Side-chain replacements in a minibinder against a bifunctional aldolase

The starting design is a 68-residue helical minibinder that lies across several loops and adjoining helices of its target, bifunctional 4-hydroxy-2-oxoglutarate aldolase/2-dehydro-3-deoxy-phosphogluconate aldolase. All structures and changes in binding described here are computational predictions, not experimental observations.

Target sequence: MVEHSVNIIKRLEKEKIIVIIRGINQKDSIPIAEALVEGGIRFIEVTMNTKGALEIIKEWRDHFKHDDVFIGAGTVLNIEMASSAIDAGAQYIVTPNLDEEVVELACREGIEIFPGVMTPTEIMKAIKAGAKAVKLFPMGELGLNYLKEIKAPLSDVKMIATGGVDVGNIQDYLKNGVIAVGIGSNIINKDMIEKKNFKGLTDLAKRFINLSNRIE

Starting binder: SDEEMAKEFQYLDPEFFSKNSVAELAALIKAMQNVIAQTTDPKKKKRRENFLANLKKAYEIRKAKDAQ

Co-folded model of the target and the binder:
């Protein structure tokens, strides 16, 4: 029985962090993912505009097949990309904007999707199309006060804050009712990767995990 | 990074934003104006001003559609 893998949303509520990986060299895909997982990360995604993204998804799925790690595809822009990512083994899909046809496809395939949204209209359209949670993007540009305004009338909607999340603001987002955050370049540090400082990556992941667990 | 954020923004253009109501676009515009007023980094400010410009274009597109 795969109830835990079927309930991606419940697990994400527990883990609170998705790490978004964009534009890495494929040779670094496993070392990066291992460093993140060692640091406590359980949700990782590669953006579809990354060279070799489908191969990276397949590699991660095989590498972590006996681990409690969830592999997603980000920057999924259309039906063809969604189908390809699902065929490669993606367990969830993340989009930068709302494309209702992509949401409907993911739902038909039994794959969770987190569509990118900014407004109540987009949120309600995403939910109507079948999404169980939405990605508020770009949250760092819109600011915490905007999050509070959106959450007030939509308190039952499960939201993931993405864009500009860092060690300084992650707790603010979680305290204000998002179920999780998406973190990209503020954890995936290109300088660390270039210098092969995977221990530094693990330490940074641990820091984000610790912060997410200390919500008072 | 600012560059990585900008790559994702390319998929958020004025025709897409114009599907939102005038009131929703006004709220986004206000939010961006407040953030820009507090932005000191020139590169971030330029990116945020470009985003705001796109929201304003969407506002005008939607306003015109609502007037039809």

On the binder's first helix, E8 forms salt bridges with target R22 and K135. Binder N20 and E24 hydrogen-bond to the target's T119–E122 stretch, while binder L28 rests against target T119, L142 and Y146. From the fourth helix, R47 and R48 pair with target E141. Each mutant is made from, and compared with, the best design so far, called the incumbent.

The first mutant, F16Y, gives a large predicted gain and becomes the incumbent. In the second helix, phenylalanine touches only target N97. Tyrosine keeps that contact, reaches target E122, and hydrogen-bonds to both E122 and the backbone of target L98. The hydroxyl plausibly suits the ring's polar surroundings, although binder V35 also gains a contact with target E141.

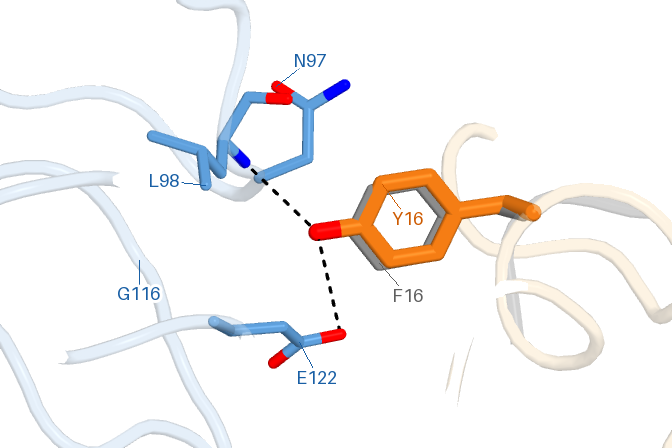
F16Y beside target N97, L98 and E122, with the old side chain gray, the new one orange and target residues blue. Here and below, any dashes link polar atoms that lie close in one sampled model; only those that persist from model to model count as bonds in the text.

With V35F, computed binding goes down sharply. Valine in the third helix sits against target E141; phenylalanine also touches G140, but the binder shifts, and its E8, Y11 and Y16 lose packing contacts. The ring appears too bulky to fit without disturbing distant parts of the interface.

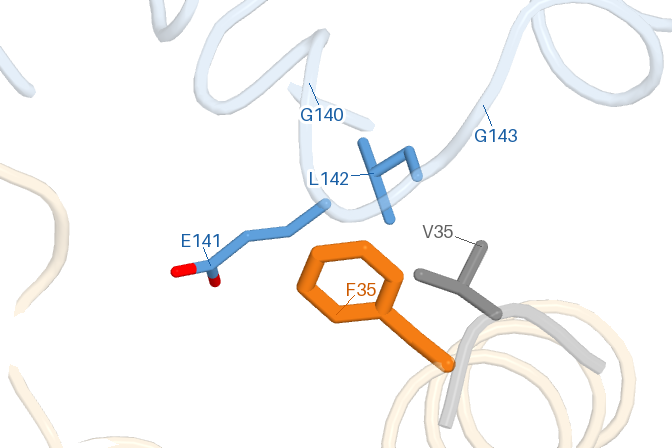
V35F beside target G140, E141 and L142.

R47P+R48M comes out far behind in the prediction. Both arginines that pair with target E141 are removed, and the binder can no longer be placed reliably. Lost charge pairing could be responsible, as could proline's disruption of the fourth helix, but this mutant cannot separate the two.

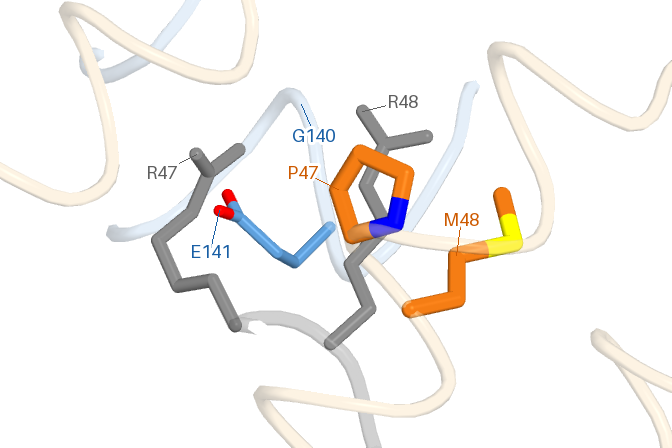
R47P+R48M near target G140 and E141.

The modelled interface deteriorates severely with E4Q+L28W. In the incumbent, E4 touches target R22 and hydrogen-bonds to S185, while binder L28 fits among target T119, L142 and Y146. No dependable binding arrangement emerges for the mutant. Tryptophan may overfill the leucine's site, though removing the charge near R22 may also matter.

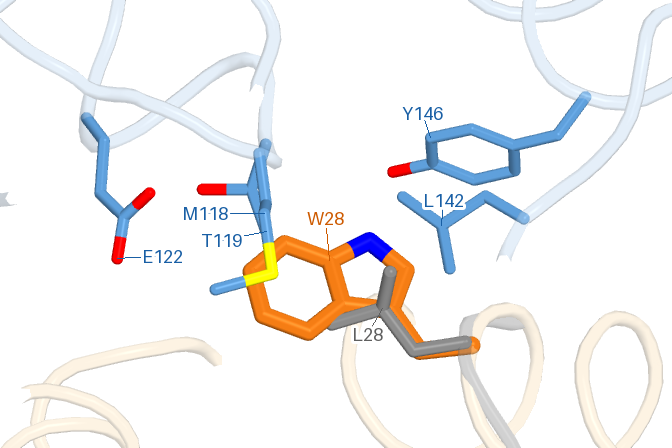
L28W laid onto the earlier design's pose, among target M118, T119, L142 and Y146.

E24M produces a large predicted loss. This glutamate of the third helix lies against target T119 and P120 and hydrogen-bonds to the side chain and backbone of T121. With methionine, the binder's position becomes uncertain, suggesting that a flexible nonpolar chain cannot stand in for good hydrogen-bond acceptors here.

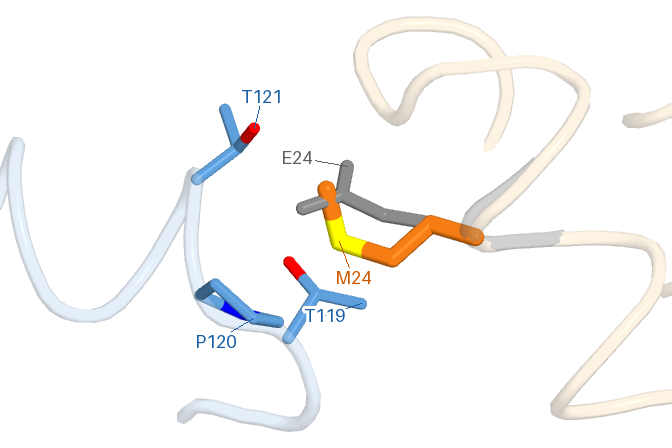
E24M laid onto the earlier design's pose, beside target T119, P120 and T121.

Computed binding also goes down with L28N. Asparagine trades leucine's contacts with target T119, L142 and Y146 for contact with M118 and a hydrogen bond to E122. The binder moves, and its E8 loses the salt bridge to target R22. A medium-sized hydrophobic side chain seems to seat the third helix better than a polar one.

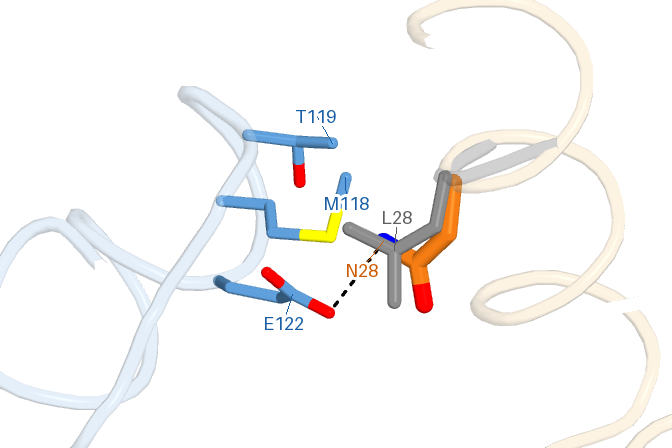
L28N near target M118, T119 and E122, with the old binder laid onto the new pose.

R47K comes out behind in the prediction. Lysine preserves the salt bridge to target E141, but binder V35 loses its contact with that residue. Positive charge alone is apparently insufficient, and arginine's longer reach and broad, flat end may hold the glutamate in a more favorable position.

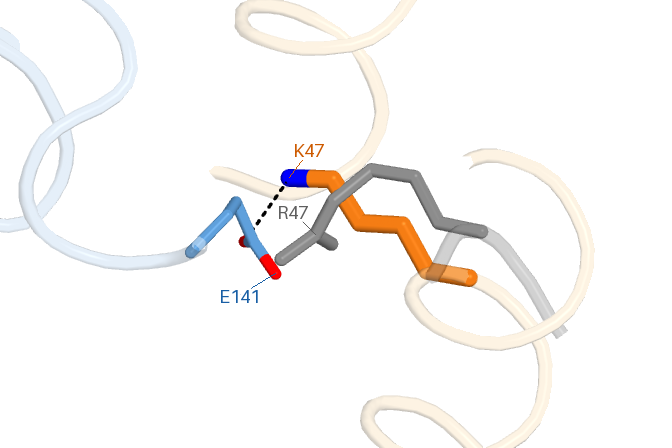
R47K beside target E141.

For A31Y+M32W, the result is a predicted loss. Tyrosine keeps alanine's contact with target Y146 and adds packing and a backbone hydrogen bond at L142, while tryptophan touches target E141 and L142 as methionine does. Elsewhere, binder E24 loses its packing against target T119 and P120, and binder E4 against target R22. Together, the larger rings may gain local contact at the expense of the overall fit.

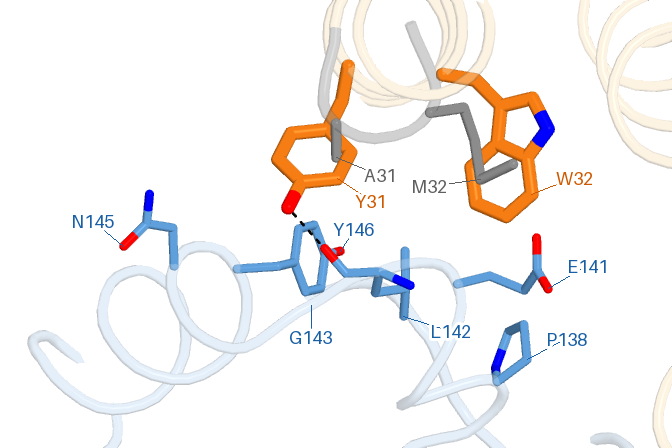
A31Y+M32W near target E141, L142 and Y146.

With R48K, the modelled interface deteriorates. Arginine both lies against target E141 and forms a salt bridge with it, whereas lysine keeps only the bridge. Binder V35 again loses touch with E141, which suggests that close packing around this glutamate matters beyond charge pairing.

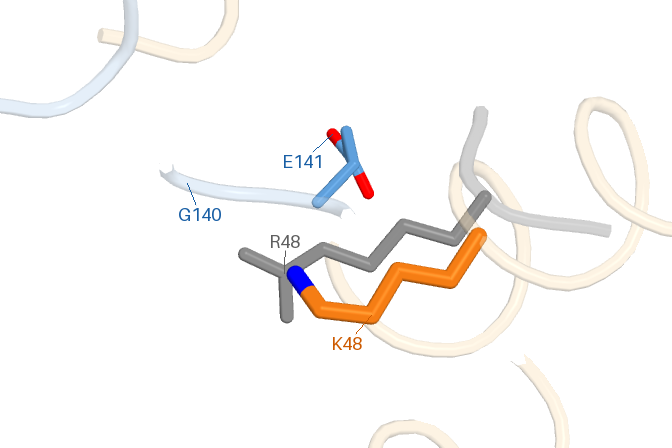
R48K beside target G140 and E141.

F51R leaves computed binding about the same, so the incumbent still carries only F16Y. Phenylalanine in the fourth helix touches target M118, P138 and E141; arginine keeps only E141 and adds a salt bridge to it. Hydrogen bonds from binder E8 to target T75 and from binder N20 to target E122 disappear, perhaps offsetting the new charge pair.

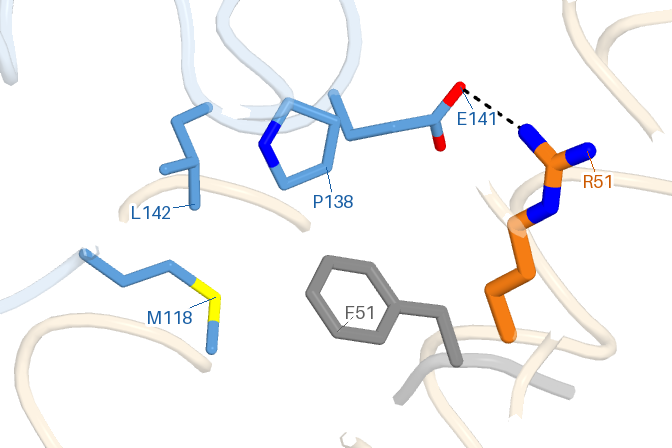
F51R among target M118, P138, E141 and L142.

Y11V+E24L falls far behind in the prediction. It removes a first-helix ring that touches target L77, along with the carboxylate that hydrogen-bonds to target T121, and no trustworthy placement results. Given E24M, a nonpolar residue at position 24 could be explanation enough, leaving the effect of Y11V unknown.

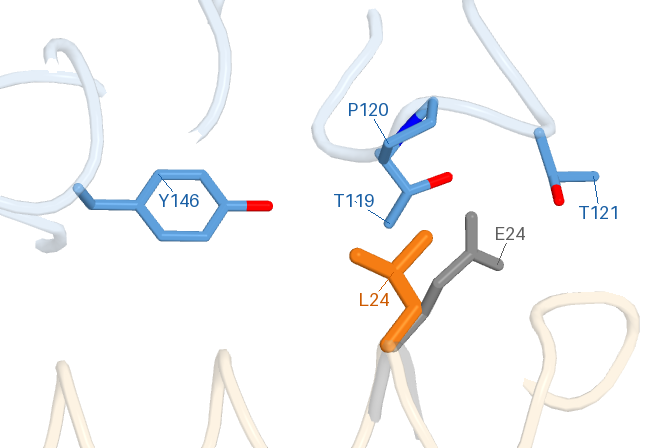
E24L laid onto the earlier design's pose, near target T119, P120 and T121.

S21P improves the modelled interface and is carried forward. The loop serine has no persistent contact with the target, but proline rests against target T121. Nearby, binder E24 gains a hydrogen bond to target T119 and packing against T121. Proline may help both by adding surface and by stiffening the loop that leads into the third helix.

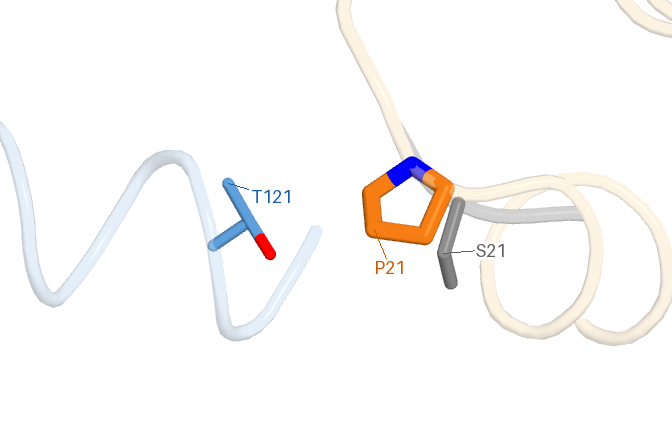
S21P beside target T121.

F9L+M32V comes out ahead in the prediction, and both replacements join the incumbent. Leucine in the first helix retains phenylalanine's contacts with target F137 and P138 but not E141, and valine only grazes the target E141 and L142 that methionine lies against. Binder E8 gains packing against target P96 and loses it against R22, while binder L28 leaves target L142 and binder R48 loses its salt bridge. These changes, mostly losses, do not explain the gain, and neither replacement can be credited alone.

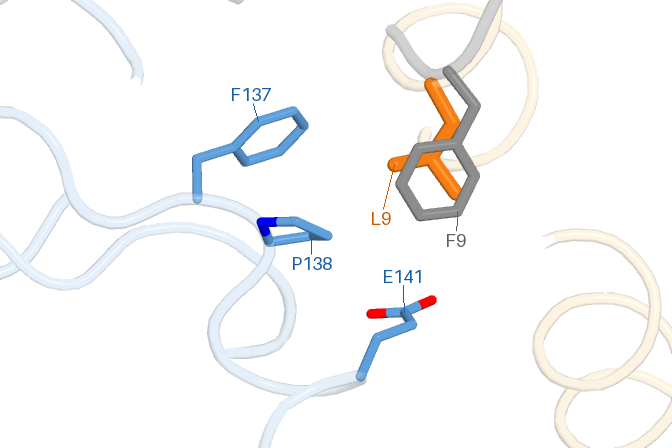
F9L beside target F137, P138 and E141.

M5Q+E24Q finishes level in the prediction and is not adopted. At position 5 in the first helix, glutamine gives up methionine's contact with target F137 but stays against G163 and hydrogen-bonds to its backbone. Binder Q24 preserves glutamate's hydrogen bonds to target T119 and T121. In this pairing at least, those bonds appear more important than the negative charge.

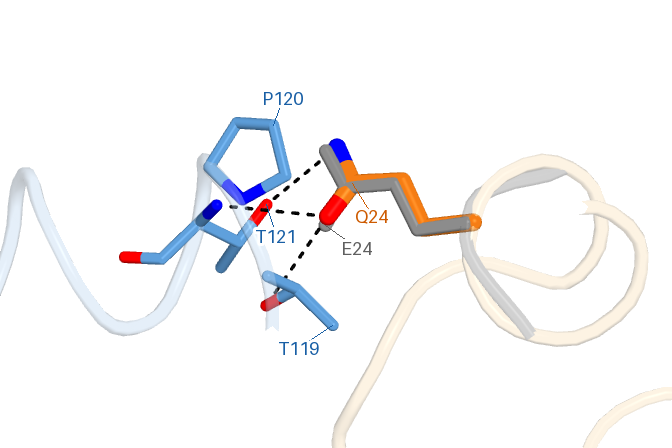
E24Q beside target T119, P120 and T121.

Computed binding is essentially unchanged by S1L+Y16T, and the incumbent stands. The binder's first residue loses its backbone hydrogen bond to target S185, and threonine keeps none of tyrosine's contacts with target N97, L98 and E122. Meanwhile, binder E4 gains a salt bridge to target R22, and binder E8 and L12 gain packing. These may compensate, but the result is surprising after F16Y and shows that the tyrosine's hydrogen bonds are not indispensable in the model.

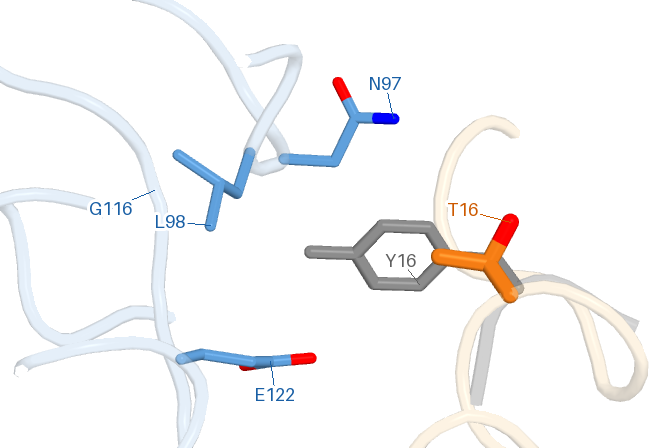
Y16T near target N97, L98 and E122.

E24H brings a predicted loss. Histidine still lies against target T119, P120 and T121 and hydrogen-bonds to the T121 side chain, but it lacks glutamate's bonds to T119 and the T121 backbone. A rigid ring probably cannot reproduce the network available to glutamate or glutamine.

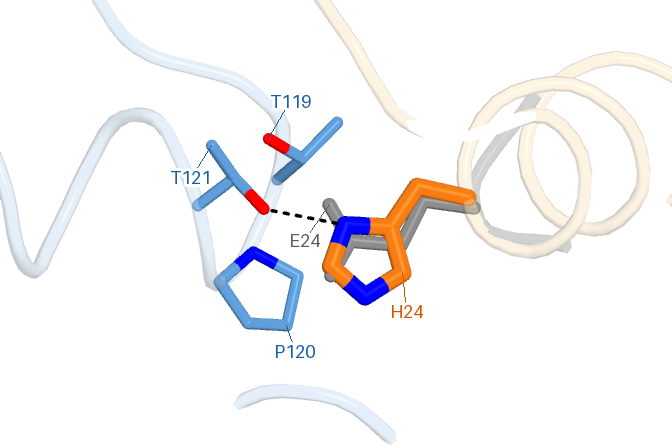
E24H beside target T119, P120 and T121.

With D13T+F17I, computed binding goes up, and both replacements are kept. Loop position 13 has no lasting target contact as either residue, and isoleucine in the second helix touches target M118 just as phenylalanine does. Binder L12 newly reaches M118, so a closer fit around this methionine is a possible cause, though the share of each replacement is unresolved.

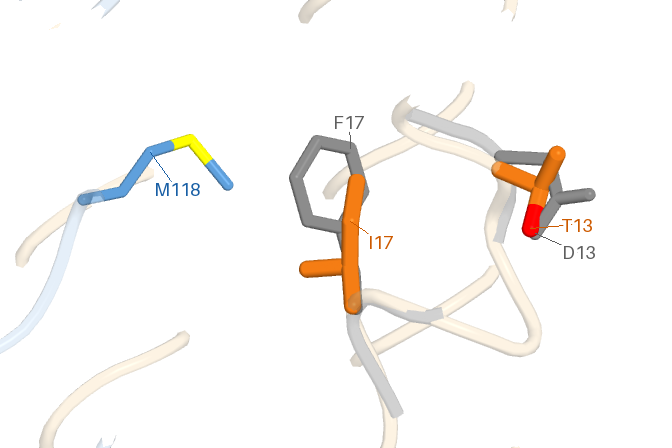
D13T+F17I shown with target M118.

The best design overall carries F9L+D13T+F16Y+F17I+S21P+M32V. It comes out far ahead of the start in the prediction, and its interface is modelled with confidence.

Final binder: SDEEMAKELQYLTPEYISKNPVAELAALIKAVQNVIAQTTDPKKKKRRENFLANLKKAYEIRKAKDAQ

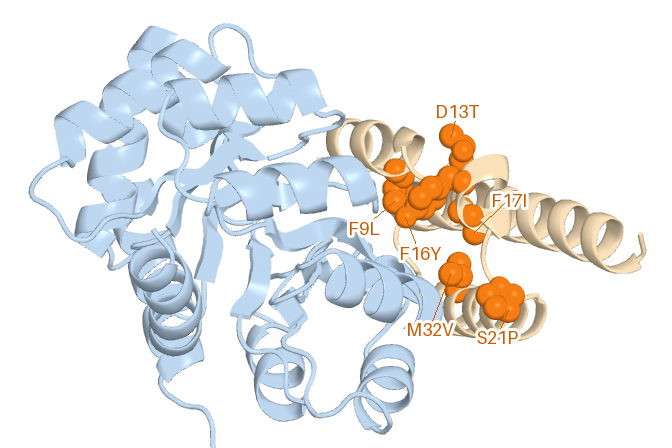
The final complex, with the target pale blue, the binder pale orange and side chains that differ from the start as orange spheres.

Against this target, the predictions favor precise hydrogen bonding to its T119–E122 stretch. Binder position 24 does best with glutamate, or possibly glutamine, supported by N20 and a proline at 21. Tyrosine is preferred to phenylalanine at 16, although threonine is tolerated alongside S1L. Around target E141, arginine is favored over lysine at binder positions 47 and 48, and valine over phenylalanine at 35. Binder E8 pairs with target R22 and K135 in both the starting and final models, but no replacement tests it.

Between these polar sites, the predictions favor hydrophobic side chains of modest size: binder L28 against target M118, T119 and Y146, and, on the evidence of paired replacements, binder L9 against target F137 and P138 and binder I17 against target M118. They argue against nonpolar residues or histidine at 24, asparagine at 28, removal of both arginines, and bulky aromatic rings along the contacting face of the third helix.